# Minibinder variants against a Brevibacterium 4'-phosphopantetheinyl transferase superfamily protein

The target was a 4'-phosphopantetheinyl transferase superfamily protein from Brevibacterium.

Target sequence: MNLPPGVTRLTVPCPRRPDVPMWIADLSASITEVPSSQDLSAGSADAALRTRISRQVLAGWLQAPVESVRLDADERGAPLLFVDGAPGPFVSFASSGGLLAIVASDVRLGVDIEARAIRQTATEVAALLHPAEQAAIAQAGPAEQAAVFTQLWVRKEALVKAYGTGLLRDLAADDVTTASGAGASMCLCDVAVPASVLPHEAEGPFHAALCLRG

Starting binder sequence: SEAERPLRQGDELEAASRESAARNGIPEGSPTFQLRMNLIEAMRRVAEAGDEPVELYSPIKGEPVYVTLDEVLEKLKDKPTIFAFLYFLGEQ

Backbone model:
């Protein structure tokens, strides 16, 4: 099955793990379809678009009819995939700046993607990080601090989603300046976002990360 | 609803924050700890307001912003961290 317009498949190498399928969708490229009722369960037109694209991508990957693919959420808001009413693989989604990232695996995982933060945002949010992460940002040159911060941020979001604990995990609890700081039970990987997938109006580079549990 | 539960867990979030601060050597009197407590309180106010907009201070913008529960839940759905909440306040 062909990918929807504006969707690019990536292969994400993760240490000690098989490569993980990942898709990045340019949401501006996909604005022509009327949402189905399953898309509309997402609550807004923007959320419906993301749900529609995600279901199309996952159905193609699973070689299943789109109508048989349902996305739901657990008690903490983490996505649940069902195929013909049965539990499917684990999935994770993230959107930022007109991009949607989609990943799937037999193990729990998390993905995050963010447009590079502005410097003022980086400064305010960095105060919530692990002391070693704060030091890594401070040691970077001023022109690099936003990039260093944003990459640490997407690692944290991916890690928290792989744990499945939501807000209850203190962001200062983990030092993700290195992959080993995520713990032995986690595989944390940076993901390069190619310039070729960026929306036409993108105002800068994107950062992404993937974390697998187990 | 279950989607609102994380926002209504202020006592659990406060307790987890104290445990983690002790583990990582973050003093409870520090600006970092105070920022986290302020964000937890802001999330409580959003959860309690139901459909009504809530005026919150955005540290990133340096000014008040107005947010609704639905807006916050949509942001946190894909990015379930207090970072995402702080960043969202900066986007308003």
């Amino acid at each position: 099955m062909n990918l929807p317009p504006g969707v690019t498949r990536l292969t994400v190498p993760c240490p000690r793990r098989p490569d993980v399928p990942m898709w990045i969708a340019d949401l501006s490229a996909s604005i022509t379809e009327v949402p189905s009722s399953q898309d509309l369960s997402a609550g807004s037109a923007d959320a419906a678009l993301r749900t529609r694209i995600s279901r199309q991508v996952l159905a193609g990957w699973l070689q299943a009819p789109v109508e048989s693919v349902r996305l739901d959420a657990d008690e903490r808001g983490a996505p649940l995939l069902f195929v013909d009413g049965a539990p499917g693989p684990f999935v994770s989604f993230a959107s930022s700046g007109g991009l949607l990232a989609i990943v799937a695996s037999d193990v729990r995982l998390g993905v995050d993607i963010e447009a590079r933060a502005i410097r003022q945002t980086a400064t305010e949010v960095a105060a919530l990080l692990h002391p070693a992460e704060q030091a890594a940002i401070a040691q970077a040159g001023p022109a690099e601090q936003a990039a260093v911060f944003t990459q640490l941020w997407v690692r944290k979001e991916a890690l928290v989603k792989a744990y499945g604990t939501g807000l209850l995990r203190d962001l200062a609890a983990d030092d993700v300046t290195t992959a080993s700081g995520a713990g032995a039970s986690m595989c944390l990987c940076d993901v390069a976002v190619p310039a070729s997938v960026l929306p036409h109006e993108a105002e800068g580079p994107f950062h992404a990360a993937l974390c697998l549990r187990g | 609803s279950e989607a609102e539960r994380p926002l209504r867990q202020g006592d659990e979030l406060e307790a987890a924050s104290r445990e983690s601060a002790a583990r990582n050597g973050i003093p409870e009197g520090s600006p970092t700890f105070q920022l986290r407590m302020n964000l937890i309180e802001a999330m409580r106010r959003v959860a309690e307001a139901g459909d009504e907009p809530v005026e919150l201070y955005s540290p990133i913008k340096g000014e008040p912003v107005y947010v609704t529960l639905d807006e916050v839940l949509e942001k946190l759905k894909d990015k379930p961290t207090i970072f995402a909440f702080l960043y969202f306040l900066g986007e308003q």

All structures and effects described here are predictions from a structural model, plausible but not verified by measurement.

## Round 1: D78H+K79H

The binder's Asp78, ending helix 3, rested on target Phe93 and hydrogen-bonded through its backbone to target Lys161. Its loop neighbour Lys79 formed salt bridges with target Asp112 and Glu114.

The double mutation was predicted to weaken binding, and the starting design remained the parent. The variant could not be placed reliably on the target, so its contacts were unknown. Histidine, shorter than lysine and mostly neutral, would probably serve the acidic pair poorly.

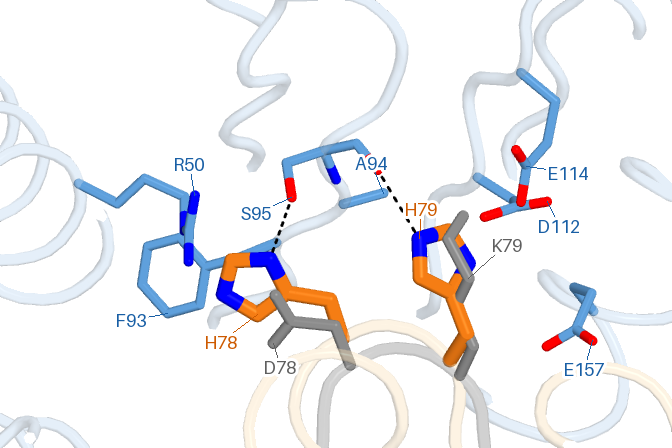
D78H+K79H near target Phe93, Asp112 and Glu114, with old side chains gray, new ones orange and target residues blue. Here and below, any dashes link polar atoms that lie close in one sampled model; some don't hold up in repeat predictions, and the text doesn't count them.

## Round 2: E2N+N24E

In binder helix 1, Glu2 lay against target Glu75, and Asn24 hydrogen-bonded to the backbone of target Ala172.

The pair was predicted to be tolerated, without benefit, and the parent stayed. Asn2 hydrogen-bonded to the backbone of target Ala73 and Asp74, while Glu24 found no lasting partner. The gain and loss may have cancelled, or both may have mattered little.

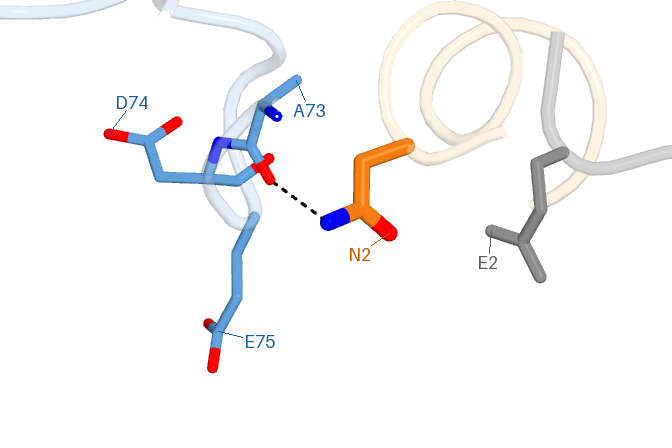
E2N beside target Ala73, Asp74 and Glu75, with the parent overlaid on the new pose.

## Round 3: S20R+R23Q

Also in binder helix 1, Ser20 hydrogen-bonded to target Asp170, whereas Arg23 had no consistent contact.

Predicted binding was essentially unchanged, and neither mutation was kept. Arg20 gave up the hydrogen bond and sat near the similarly charged target Arg169. A new hydrogen bond from binder Asp78 to target Ser95 may have offset the cost.

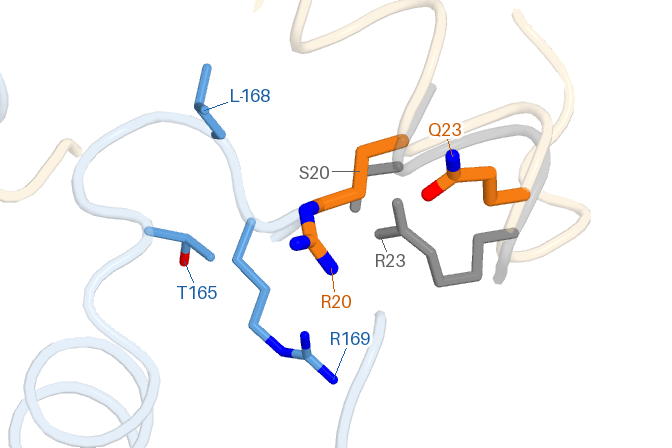
S20R+R23Q near target Thr165, Leu168 and Arg169, with the parent overlaid on the new pose.

## Round 4: P6L+I82L

The binder's Pro6, in helix 1, grazed target Leu167. Its Ile82, in helix 4, lightly touched target Leu128, Leu167 and Leu171.

This variant was predicted to bind more tightly and became the parent. Both leucines still made only marginal contact, but binder Glu12 now met target Leu168, and binder Leu76 met target Leu167. Leucine suits a helix better than proline or isoleucine, so the benefit may have come indirectly from better-formed helices.

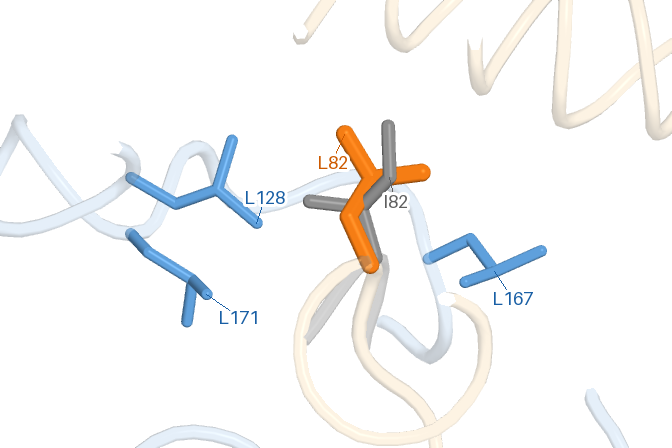
I82L beside target Leu128, Leu167 and Leu171.

## Round 5: T32S+F83G

Thr32, in binder helix 2, skimmed target Ala127. Phe83, in binder helix 4, sat against a hydrophobic patch of target Val125, Leu128, Leu129, Phe149, Trp153 and Leu171.

The pair was predicted to strengthen binding greatly, and both mutations were carried forward. Ser32 remained peripheral, and Gly83 scarcely reached the patch. New contacts appeared from binder Pro59 and Leu86 to target Glu124, and from binder Ile60 to target Gln120. The phenyl ring may have held the surrounding surfaces apart, although its removal was not tested separately from T32S.

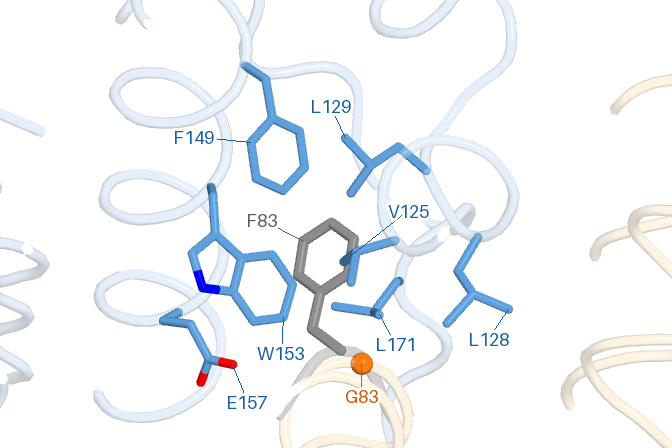
F83G facing target Val125, Leu128, Phe149, Trp153 and Leu171.

## Round 6: S20I

This mutation replaced the binder's Ser20, which still touched and hydrogen-bonded to target Asp170.

Isoleucine was predicted to be advantageous, making this variant the parent. Ile20 lay across target Asp170, Ala172 and Ala173. Covering the small, nonpolar alanines of this loop was probably worth more than the serine's hydrogen bond.

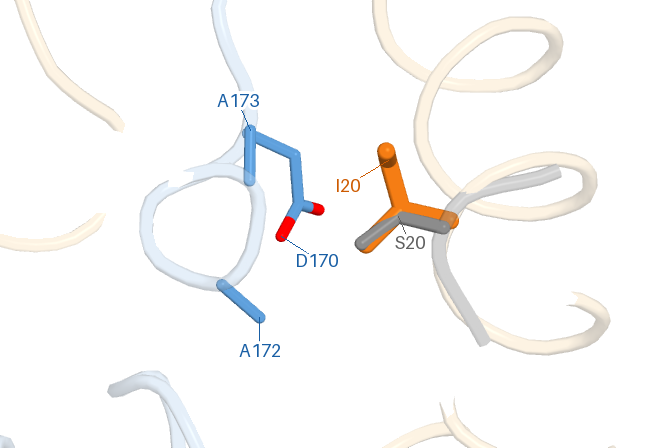
S20I beside target Asp170, Ala172 and Ala173.

## Round 7: N24L+Y87N

Binder Asn24 touched target Pro131 and hydrogen-bonded to the backbone of target Ala172. Tyr87, in binder helix 4, nestled among target Glu114, Thr121, Phe149 and Trp153.

The variant was predicted to bind far more weakly and was dropped. Leu24 touched Ala172 without the hydrogen bond, and Asn87 only brushed Glu114 and Thr121. Lost aromatic packing was a likely cause, since replacing Asn24 had been tolerated in round 2, though a cost from Leu24 could not be excluded.

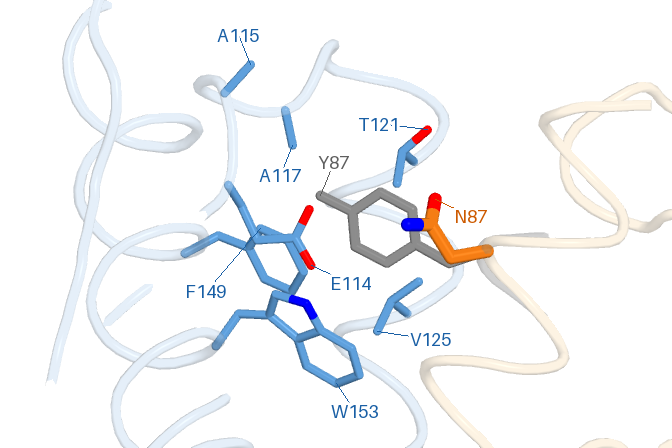
Y87N among target Glu114, Thr121, Phe149 and Trp153.

## Round 8: I20L+R36E

Binder Ile20 covered target Asp170, Ala172 and Ala173. Arg36, in binder helix 2, formed a salt bridge with that aspartate, leaned on target Leu128 and hydrogen-bonded to its backbone.

The combination was predicted to be severely damaging, so the parent stood. The binder adopted a different pose, with Leu20 on target Thr165 and Leu168, and Glu36 on target Leu167 and Leu168. Charge reversal opposite Asp170 plausibly disfavored the original pose, although leucine's different shape may have contributed.

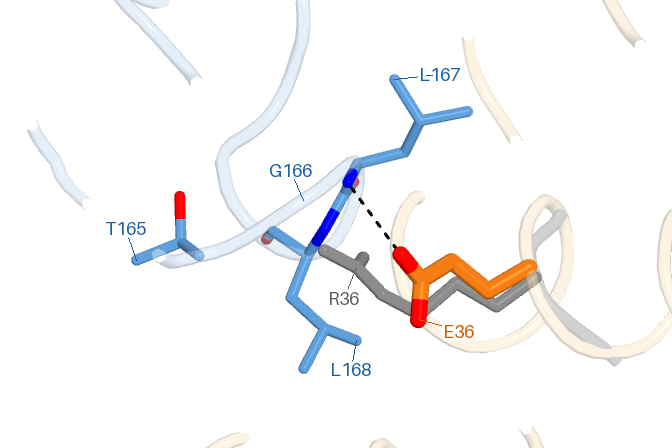
R36E near target Leu167 and Leu168, with the parent overlaid on the new pose.

## Round 9: S17N+G83I

Ser17, in binder helix 1, hydrogen-bonded to target Asp170, while binder Gly83 hardly touched the hydrophobic patch.

These mutations were predicted to weaken binding sharply and were not kept. Asn17 lost the hydrogen bond. Ile83 engaged target Val125, Leu128, Leu129, Trp153 and Leu171, but binder Ile20 came away from target Ala172 and Ala173. Either bulk at position 83 or the change beside Asp170 could have unsettled the fit.

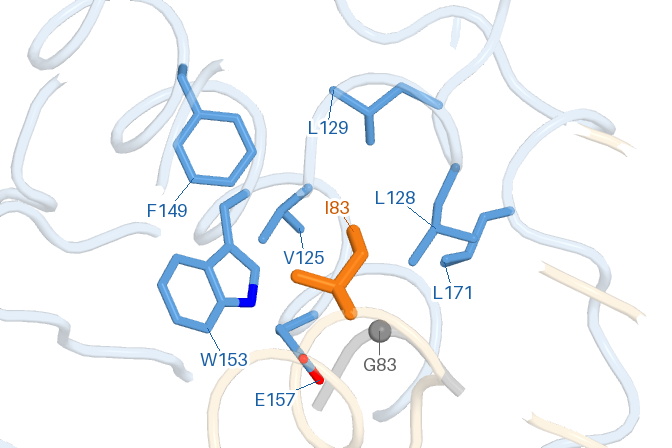
G83I facing target Val125, Leu128, Leu129, Trp153 and Leu171.

## Round 10: K77H+G83L

Lys77, in binder helix 3, made only glancing contact with target Gly77, as binder Gly83 did with the hydrophobic patch.

Much weaker binding was predicted, and the parent was retained. His77 stayed marginal, while Leu83 pressed against the patch. Binder Asn24 and Ser32 lost their hydrogen bonds to the target backbone. Together with rounds 5 and 9, this suggested that bulk at position 83 gained local contact at the expense of the wider interface, though each comparison included a second mutation.

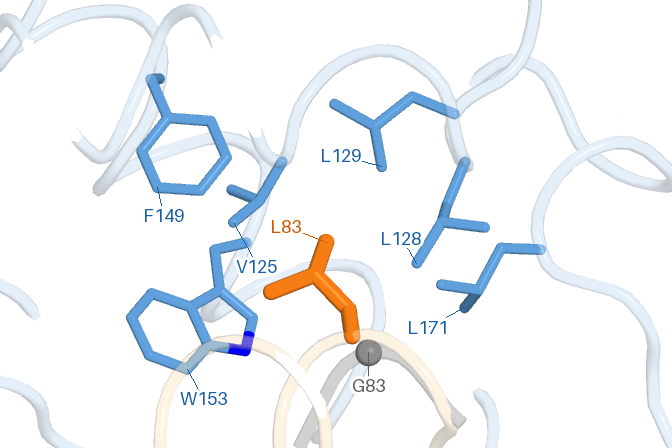
G83L facing target Val125, Leu129, Phe149, Trp153 and Leu171.

## Round 11: K77R+T81S

Binder Lys77 grazed target Gly77. Thr81, in the binder loop before helix 4, hydrogen-bonded to target Glu157 and touched target Val160 and Leu171.

This conservative pair was predicted to be tolerated but did not displace the parent. Arg77 remained peripheral, and Ser81 kept the hydrogen bond and the Leu171 contact. The threonine's hydroxyl therefore seemed more important than its methyl group.

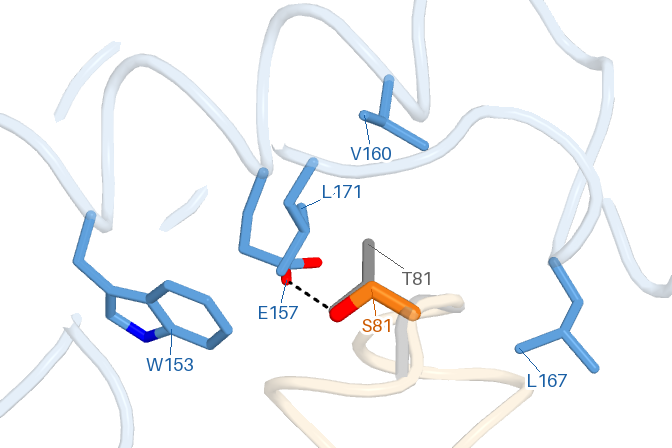
T81S beside target Glu157, Val160 and Leu171.

## Round 12: L35P+R36K

In binder helix 2, Leu35 and Arg36 both rested on target Leu128, with the arginine also bonding to its backbone and pairing with target Asp170.

The variant was predicted to bind more weakly and was set aside. Lys36 preserved the salt bridge, but neither new residue held on to Leu128. Proline may have distorted the helix, and lysine probably could not reproduce arginine's broader hydrogen bonding.

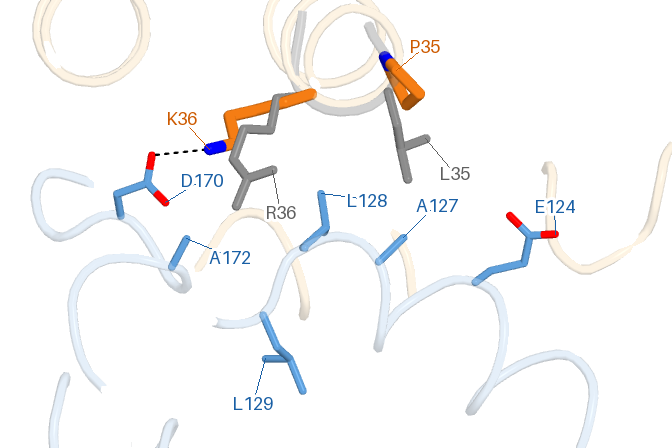
L35P+R36K near target Leu128 and Asp170.

## Round 13: I20A+I26T

Binder Ile20 spanned target Asp170, Ala172 and Ala173, while Ile26, in the following binder loop, just reached target Pro131.

The mutations were predicted to weaken binding, leaving the parent in place. Neither Ala20 nor Thr26 maintained contact with the target. Alanine was probably too short to cover the loop, consistent with round 6, although I26T may have shared the cost.

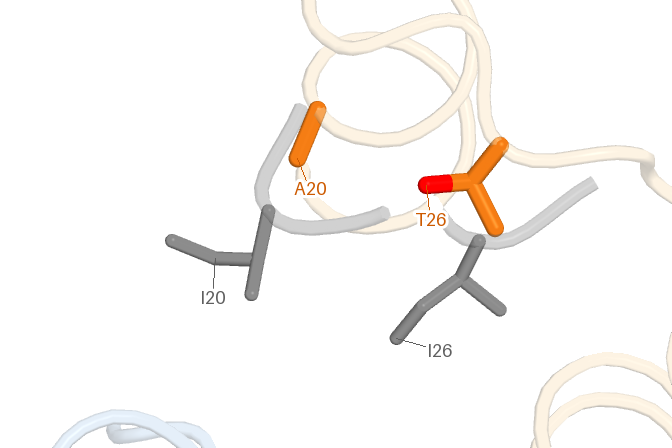
I20A+I26T with the parent overlaid on the new pose and no target residue near enough to draw.

## Round 14: K79N+T81I

Binder Lys79 formed salt bridges with target Asp112 and Glu114 and hydrogen-bonded to the backbone of target Ile113. Binder Thr81 hydrogen-bonded to target Glu157.

The pair was predicted to be highly damaging and was discarded. Asn79 offered only a hydrogen bond to Asp112, and Ile81 touched target Val160 and Leu171 but no longer bonded to Glu157. Depriving these acidic residues of a positive charge and a hydroxyl together probably explained the loss.

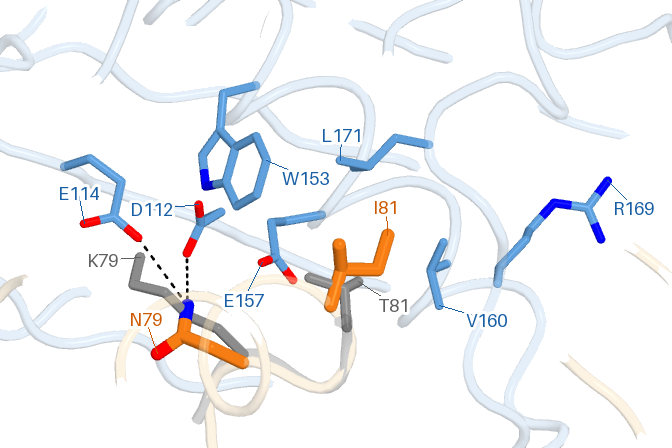
K79N+T81I among target Asp112, Glu114, Glu157, Val160 and Leu171.

## Round 15: A84V

Ala84, in binder helix 4, sat against target Trp153.

Valine was predicted to weaken binding greatly and was not adopted. Val84 made no stable target contact, and nearby binder Leu86 and Tyr87 lost their contacts with target Glu124 and Thr121, respectively. The branched side chain was probably too large for the space and shifted the helix.

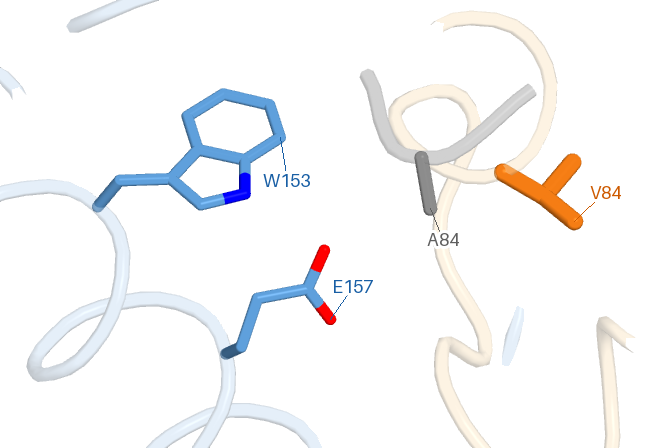
A84V near target Trp153 and Glu157.

## The best design and what the target favors

The best design was the round 6 variant, carrying P6L+S20I+T32S+I82L+F83G. It was predicted to bind far more tightly than the start, with a confidently modelled interface.

Final binder sequence: SEAERLLRQGDELEAASREIAARNGIPEGSPSFQLRMNLIEAMRRVAEAGDEPVELYSPIKGEPVYVTLDEVLEKLKDKPTLGAFLYFLGEQ

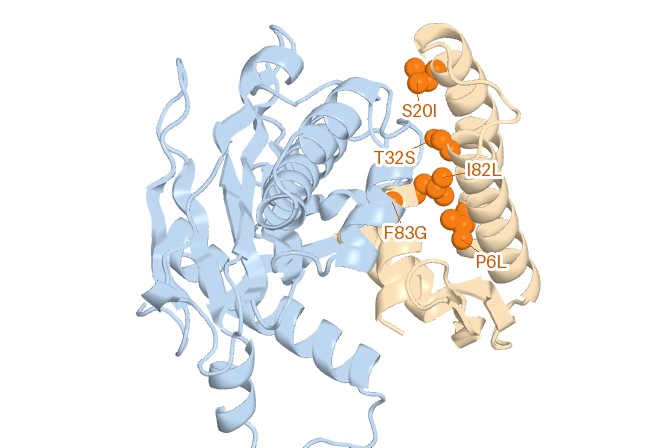
The final complex, with the target pale blue, the binder pale orange and side chains that differ from the start as orange spheres.

The predictions favored positive charge opposite the target's acidic residues: binder Lys79 at target Asp112 and Glu114, and binder Arg36 at target Asp170. They also favored a hydroxyl at binder position 81, from threonine or serine, for target Glu157. For packing, they favored binder Ile20 over target Ala172 and Ala173, binder Leu35 on target Leu128, and the ring of binder Tyr87 against target Phe149 and Trp153, with helix-friendly leucines at binder positions 6 and 82.

Where binder helix 4 approached target Trp153, the predictions preferred the small residues Gly83 and Ala84, despite the hydrophobic surface opposite. They argued against bulk there, an acid at binder position 36, proline within the helices, and loss of the charged and polar contacts at positions 79 and 81. Only S20I and A84V were tested alone, so the other preferences were inferred from paired mutations.